# Shaping a minibinder's interface with a UPF0102 protein

The target is CPS_4433, a UPF0102 family protein from Colwellia psychrerythraea.

Target sequence: MLWNNKTSAKNTSSTDKGQVTESYAQQYLSKQGLRFIERNFHSRQGEIDLIMLDGDTYVFVEVKYRKSKGFGGAIAAISASKQNKVKHCITFYLHQNGLNEYNTPCRVDVVALEGDITQPQVTWLKNAF

Starting minibinder, 83 residues: DYFVRIFRYEKRQESNPEVRRLIQRLLEVAEEARRNGISFDTLYEELRRILQEAYAQTSDASIRRAIEKLRTRVNFIYLLHSQ

Predicted starting complex, target first:
């Protein structure tokens, strides 16, 4: 009746869910004509969930997921702290690849996924922050 | 200074004379703002306004795409360097 093994699997489930949501966003954007570059870029300054290319423009994507219970609230604000981490991480990415913000067209988008992860409602905000 | 740098780069890369003329206007506005101590926020809004007007005044699809690219560049530079 009681069991404790479910607790140890929770952490793996959370990791899988994050990868599922990022994969969903990647596939969604690819169907919109963007080309995939990289997922889960990490630096000391922060991390970037998804990097895509729209023509020659680098699109840095923040993926948000929530299992909404409410009506109308698909768009979640990205905190100023998170925005700063993303900005610093983007600059590091460009520099590491021999690029800079002056010679490289870039933008930051948000893909918000809401509801059942197998069939979420998608909101794609271009130039989100 | 940030906007001056991107417009100099974009002008060198652009072959369409109509788009080059727009970039030159943006560059002149940015250089004048620098000389006159115009705030970064005020300059950003003026650049956005110029680009919105240019977009509205053409129906040429390739020119509209170039203007959208310039808007994206301006927005990203503002994003990176604003407070």
């Amino acid at each position: 009746m009681l069991w404790n093994n479910k607790t140890s699997a929770k952490n793996t489930s959370s990791t899988d869910k994050g990868q599922v949501t990022e994969s969903y966003a990647q596939q969604y954007l690819s169907k919109q004509g963007l080309r995939f570059i990289e997922r889960n870029f990490h630096s000391r300054q922060g991390e970037i969930d998804l990097i895509m290319l729209d023509g020659d423009t680098y699109v840095f994507v923040e993926v948000k997921y929530r299992k909404s219970k409410g009506f109308g609230g698909a768009i979640a604000a990205i905190s100023a702290s998170k925005q700063n981490k993303v900005k610093h991480c983007i600059t590091f990415y460009l520099h590491q690849n021999g690029l800079n913000e002056y010679n490289t067209p870039c933008r930051v988008d948000v893909v918000a996924l809401e509801g059942d992860i197998t069939q979420p409602q998608v909101t794609w905000l271009k130039n989100a922050f | 200074d940030y906007f001056v740098r991107i417009f100099r780069y974009e002008k060198r890369q652009e072959s369409n004379p109509e788009v080059r003329r727009l970039i030159q206007r943006l560059l002149e506005v940015a250089e004048e703002a620098r000389r006159n101590g115009i705030s970064f926020d005020t300059l950003y809004e003026e650049l956005r306004r110029i680009l919105q007007e240019a977009y509205a005044q053409t129906s040429d699809a390739s020119i509209r795409r170039a203007i959208e690219k310039l808007r994206t560049r301006v927005n990203f530079i503002y994003l990176l360097h604003s407070q």

The target's site spanned a helix bearing Lys87 and Ile90, a loop from Glu101 to Pro105, a strand from Cys106 to Val108, and Phe129 at the chain's end. The binder's helix 1 met the loop, while its helix 4 lay across the site.

All structures and effects described here were computed, and none was measured experimentally. Each variant was made from, and compared with, the best design so far, called the reference. Mutations always refer to the binder.

## Helix 1 and the target's loop

For Y2H/Q52A, the model expected binding to rise sharply. Binder Tyr2 had rested against target Tyr102, and histidine kept that contact while adding a hydrogen bond, as its ring nitrogens allow. Position 52, in helix 3, made no lasting contact before or after. The new bond was a plausible cause, though neither mutation was tested alone. Both entered the reference.

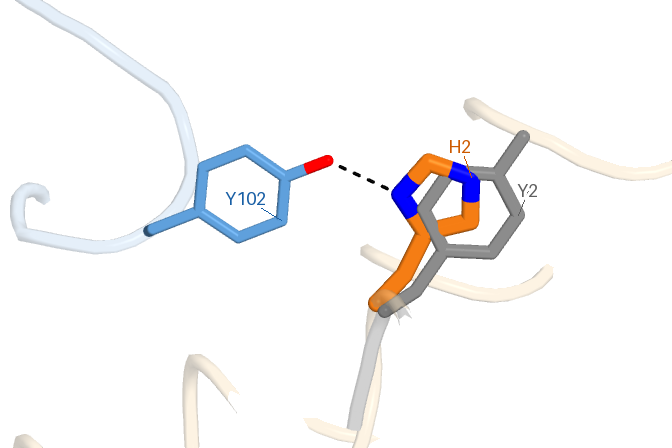
Y2H beside target Tyr102, with the old side chain gray, the new one orange and target residues blue, as in all close-ups. Throughout, dashed lines are the polar contacts of just the one model drawn; the text follows the consensus of the predictions, so the two can differ.

The binder with R5Y/L79E was predicted to bind far less avidly than the reference, and could not be placed reliably. Binder Arg5 had leaned on target Tyr102, while Leu79 in helix 4 had touched target Phe129. Burying glutamate's charge beside an aromatic ring may have been costly.

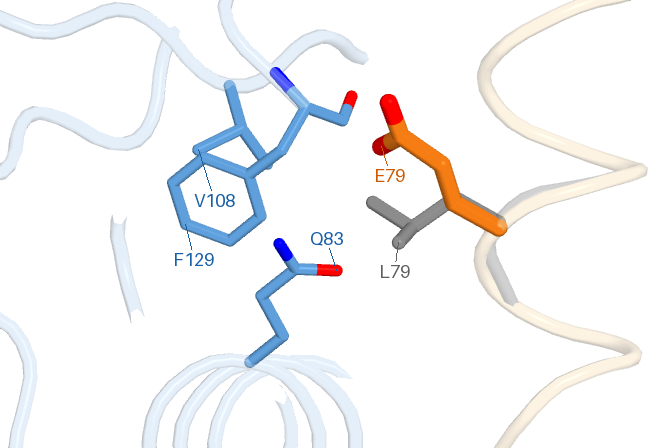
L79E overlaid on the reference pose, with target Gln83, Val108 and Phe129.

Variant I6A/E31Q brought a predicted affinity gain and became the reference. Alanine only grazed target Tyr102, where isoleucine had packed, and position 31 in helix 2 remained free of steady contacts. Binder Thr72 gained contact with target Asn127, while binder Arg73 lost target Pro105. These shifts did not clearly explain the gain.

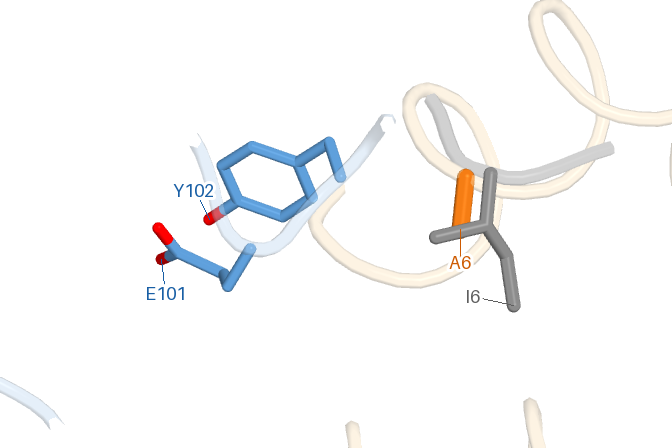
I6A with target Glu101 and Tyr102.

## Helix 4 and its neighbors in helix 1

For R73A/L80M, the model expected a steep fall in binding and found no convincing pose. Binder Arg73 had hydrogen-bonded to the backbone of target Glu101 and Tyr102, while Leu80 had nestled against target Lys87 and Glu101. Alanine cannot reach out to backbone carbonyls as arginine does, though methionine may have contributed too.

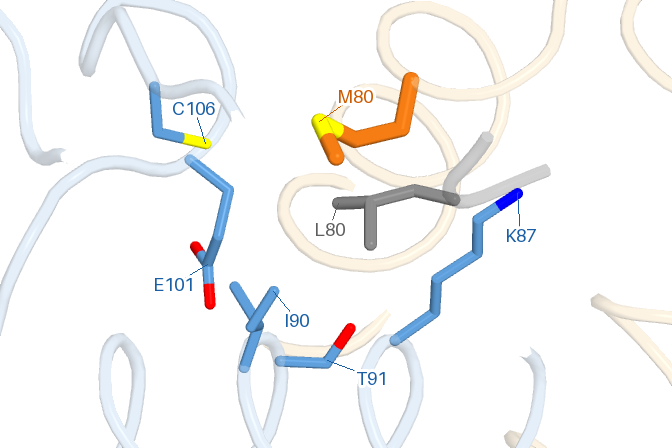
L80M with target Lys87, Ile90, Thr91, Glu101 and Cys106.

With H2Y/T72I, the binder was predicted to bind much less avidly, and its placement became uncertain. The mutations removed the polar groups through which binder His2 had bonded to target Tyr102, and Thr72 to target Asn127. Tyr2 had been compatible with the starting interface, so the reversion alone seemed an incomplete explanation.

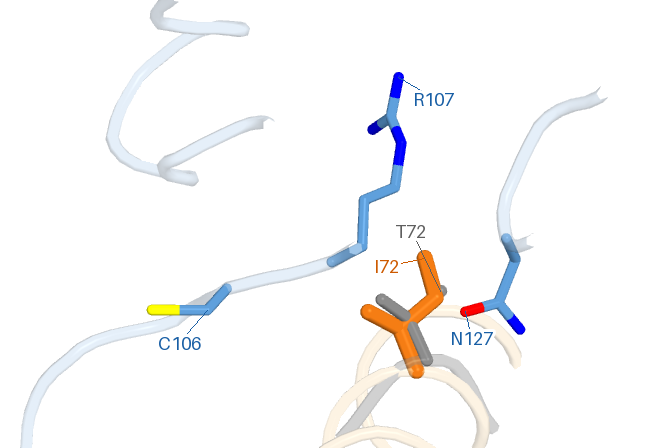
T72I with target Cys106, Arg107 and Asn127.

Variant H2I/A6F gave a large predicted affinity loss, with no dependable pose. Both binder positions had faced target Tyr102. Isoleucine could not supply histidine's hydrogen bond, and phenylalanine may have crowded a spot that alanine had only brushed.

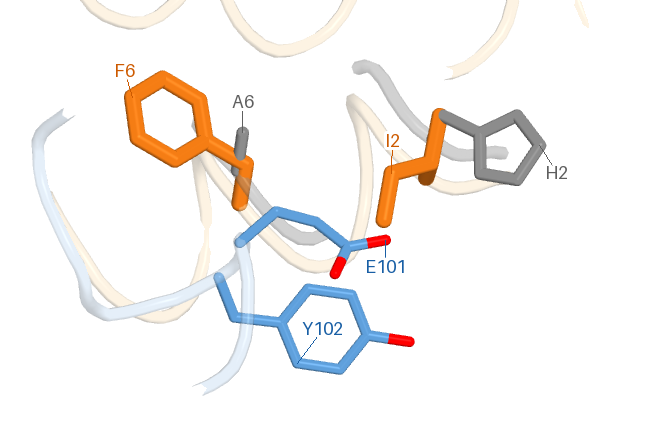
H2I and A6F with target Glu101 and Tyr102.

For A6L/L80N, modelled binding dropped sharply and the complex was left unresolved. Leucine added bulk near target Tyr102, although the similarly sized isoleucine had fitted there originally. Asparagine at 80 was shorter and more polar than leucine, and perhaps covered the hydrocarbon stems of target Lys87 and Glu101 poorly.

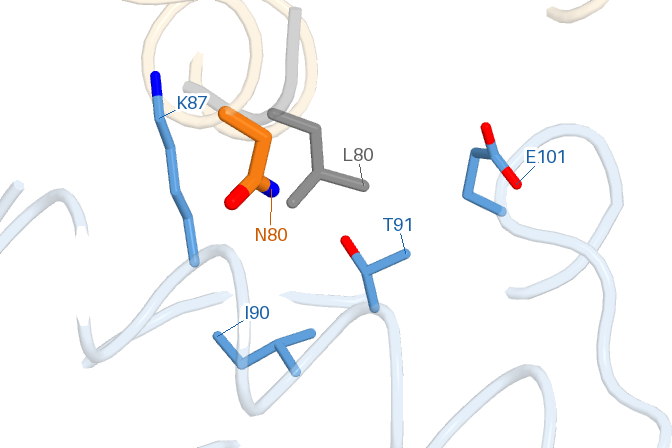
L80N overlaid on the reference pose, with target Lys87, Ile90, Thr91 and Glu101.

The binder with R73E/N75H was expected to bind far less avidly, and no trustworthy pose emerged. Both original side chains had bonded to target backbone, Arg73 at Glu101 and Tyr102, and Asn75 at Phe129. Glutamate would offer those loop carbonyls negative charge instead of hydrogen-bond donors, while histidine might miss asparagine's geometry.

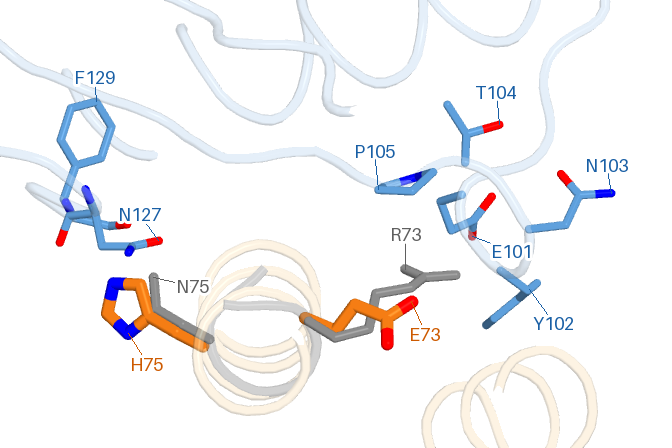
R73E and N75H overlaid on the reference pose, with target Glu101 through Pro105, Asn127 and Phe129.

Variant A6W/R73D showed a large loss of predicted affinity. The binder adopted a different pose, in which both new residues lay against target Leu125 and Trp6 bonded to the backbone of target Lys126. These contacts apparently did not make up for leaving the loop that binder Arg73 had held.

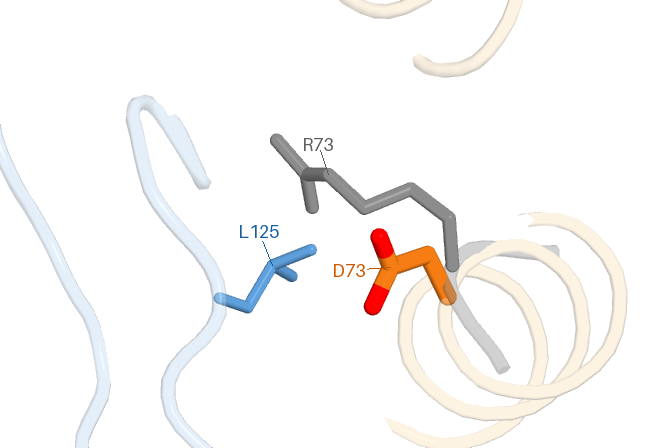
R73D near target Leu125, with the earlier binder overlaid on the new pose.

## The end of helix 4 and the target's hydrophobic patch

For L79S/L80Q, the model expected binding to fall steeply and could not settle on a pose. Binder Leu79 had covered target Val108 and Phe129, and Leu80 had lain against target Lys87 and Glu101. Two polar replacements probably sacrificed much of this nonpolar packing.

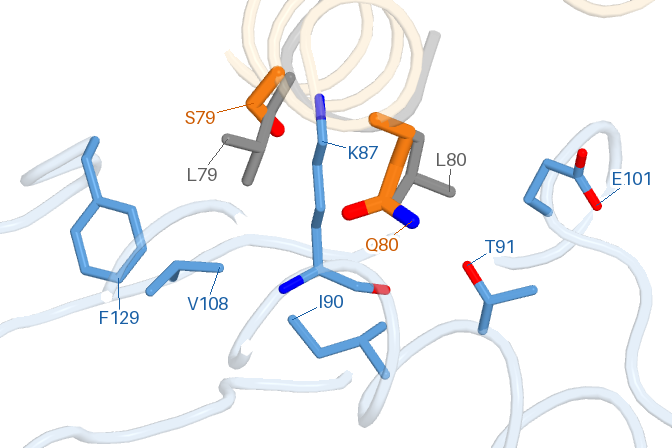
L79S and L80Q overlaid on the reference pose, with target Lys87, Ile90, Thr91, Glu101, Val108 and Phe129.

The binder with L79I alone was predicted to bind less avidly than the reference. Isoleucine retained the contacts with target Val108 and Phe129 and the backbone hydrogen bond to target Lys87, but binder Thr72 lost hold of target Asn127. Branching closer to the backbone may have altered how the helix sat.

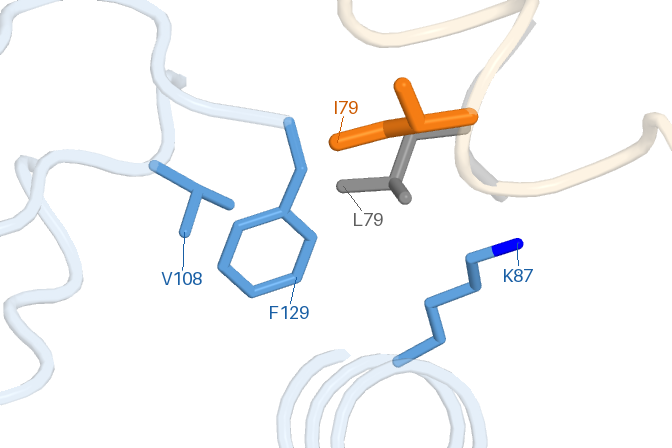
L79I with target Lys87, Val108 and Phe129.

Variant Y9N/S82W led to a large predicted affinity loss and an uncertain placement. Binder Tyr9 in helix 1 had rested on target Asn103, and Ser82, just beyond helix 4, had made a backbone hydrogen bond with target Lys87. Either the missing ring at 9 or the added bulk at 82 could have been responsible.

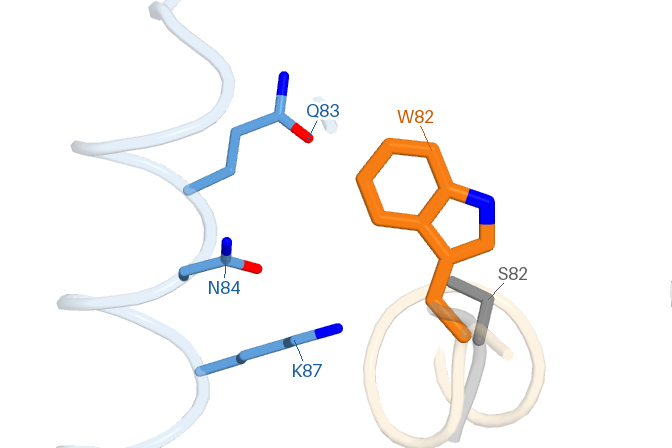
S82W overlaid on the reference pose, with target Gln83, Asn84 and Lys87.

For L79W, the model expected binding to rise sharply. Tryptophan kept leucine's contacts, extended its packing to target Gln83, Val86, Lys87 and Ile90, and hydrogen-bonded to that Gln83. Elsewhere, binder Tyr9, Arg73 and Phe76 gained contacts with target Tyr102, Pro105 and Arg107, respectively.

This single mutation suggested that both leucine and isoleucine had left a hollow underfilled. The broad indole ring could span its nonpolar surface while offering an NH to a polar neighbor. L79W joined the reference.

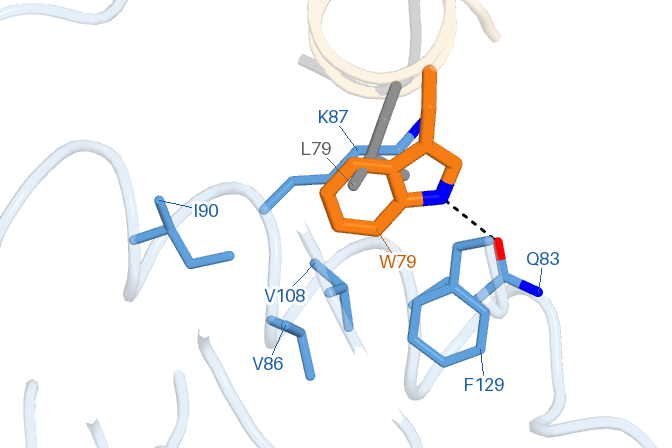
L79W with target Gln83, Val86, Lys87, Ile90, Val108 and Phe129.

## Contacts around target Glu101 and Tyr102

With H2M/Q83H, the binder was expected to bind less avidly than the reference. Methionine still touched target Tyr102 but lost the hydrogen bond, while the binder's terminal residue 83 only skimmed the target in either form. Binder Tyr9 lost its contact with target Tyr102 and its bond to the target's Asn103 backbone, and binder Ile77 left target Glu101. This fitted the idea that histidine helped seat helix 1.

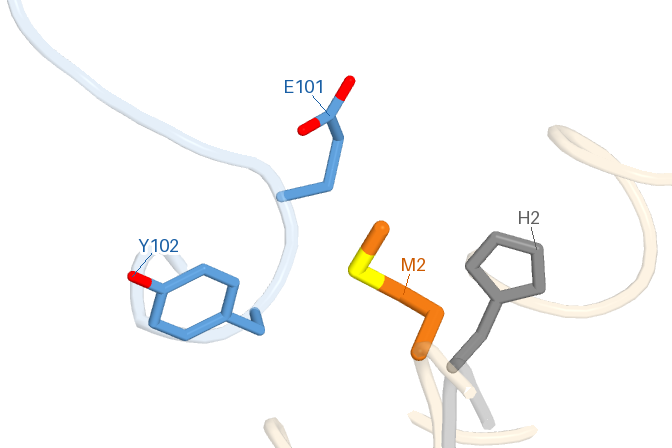
H2M with target Glu101 and Tyr102.

Variant R73Y/H81N suffered a large predicted affinity loss and had no reliable pose. Binder Arg73 had gripped the target's loop backbone, and His81 had bonded to target Glu101. Tyrosine lacks arginine's multiple donors, and asparagine may have been too short to replace histidine.

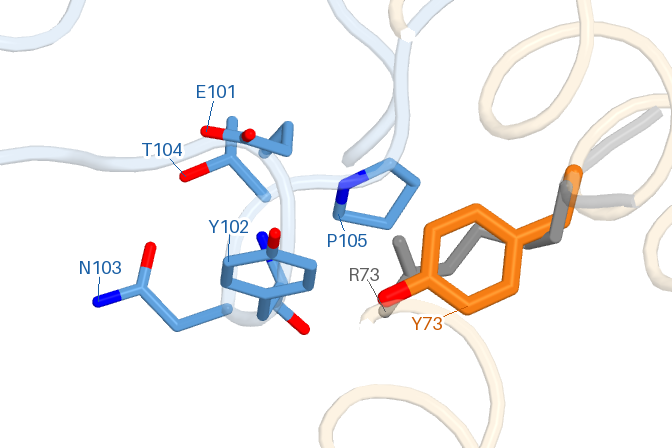
R73Y overlaid on the reference pose, with target Glu101 through Pro105.

For H81L, modelled binding fell steeply. Leucine could not hydrogen-bond to target Glu101 and made no lasting contact. Although binder Ala6 now touched target Tyr102, His2 lost its bond to that residue, and Tyr9 lost both its Tyr102 contact and its bond to the target's Asn103 backbone. One polar contact in helix 4 thus appeared to support helix 1 as well.

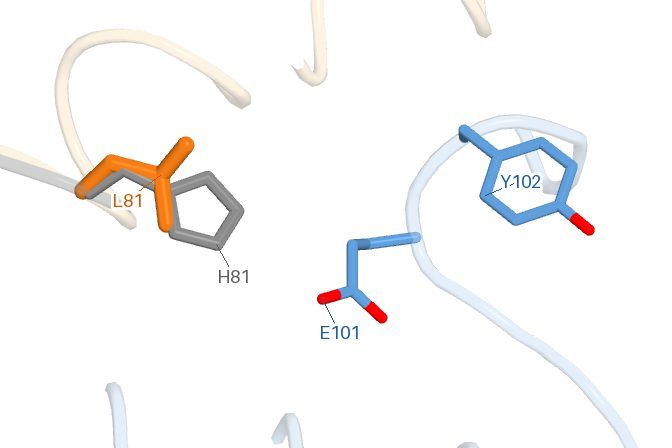
H81L with target Glu101 and Tyr102.

## The face of helix 4 against target Ile90

The binder with L80I was predicted to bind about as avidly as the reference, which stayed unchanged. Isoleucine kept target Lys87 and traded target Glu101 for Ile90, while binder His81 gained packing against Glu101. One branched hydrophobic residue seemed able to stand in for another here.

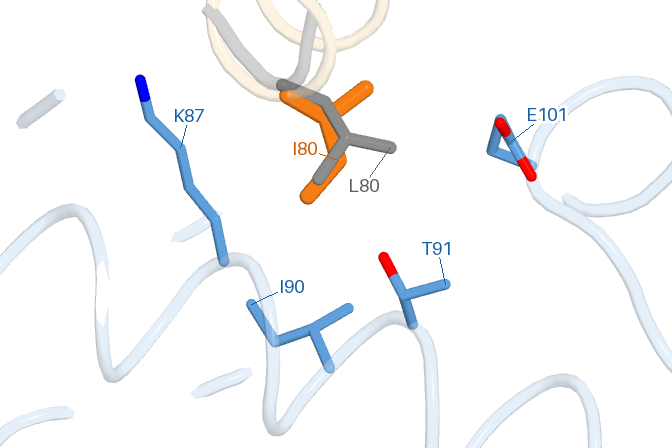
L80I with target Lys87, Ile90, Thr91 and Glu101.

Variant F76L/S82Q gave a large predicted affinity loss, with no credible pose. Binder Phe76 had spanned target Ile90, Cys106, Arg107 and Val108, a surface that the smaller leucine probably covered less well. Glutamine may also have disturbed the backbone bond from binder position 82 to target Lys87.

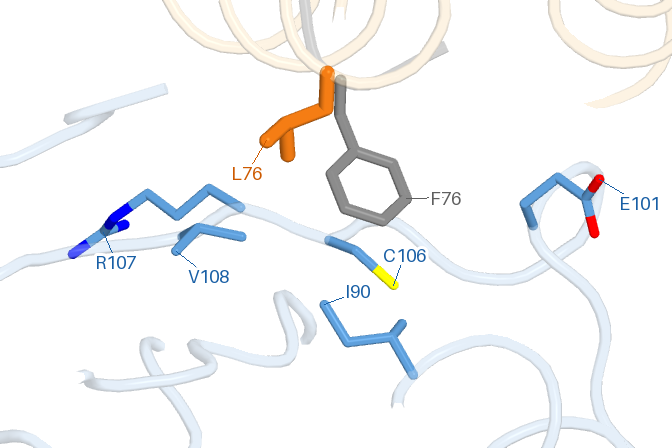
F76L overlaid on the reference pose, with target Ile90, Glu101, Cys106, Arg107 and Val108.

## What this target asks of a binder

The best design carried Y2H/I6A/E31Q/Q52A/L79W. It had a confidently modelled interface and was predicted to bind far better than the starting design.

Final sequence: DHFVRAFRYEKRQESNPEVRRLIQRLLEVAQEARRNGISFDTLYEELRRILAEAYAQTSDASIRRAIEKLRTRVNFIYWLHSQ

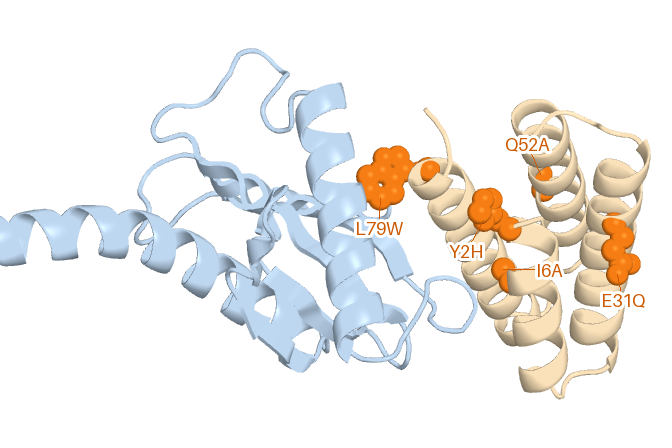
The final complex, with the target pale blue, the binder pale orange and side chains that differ from the start as orange spheres.

The predictions favored a large aromatic residue at binder position 79, where tryptophan joined the target's helix to its Val108 and Phe129. Beside it, they favored keeping Phe76 and either leucine or isoleucine at 80.

Along the target's loop, they favored hydrogen-bonding side chains on the binder: His81 for target Glu101, Arg73 for the loop backbone and His2 for target Tyr102. Binder Arg5, Tyr9 and Ile77 completed the packing there, with a small alanine at 6, while Thr72, Asn75 and Ser82 held the edges. The evidence was clearest for positions 79, 80 and 81, which were mutated singly.

The predictions argued against isoleucine at 79 and leucine at 81. Less certainly, because the mutations came in pairs, they also disfavored polar residues at 79 or 80, bulk at 6, and replacing His2, Arg73 or Phe76.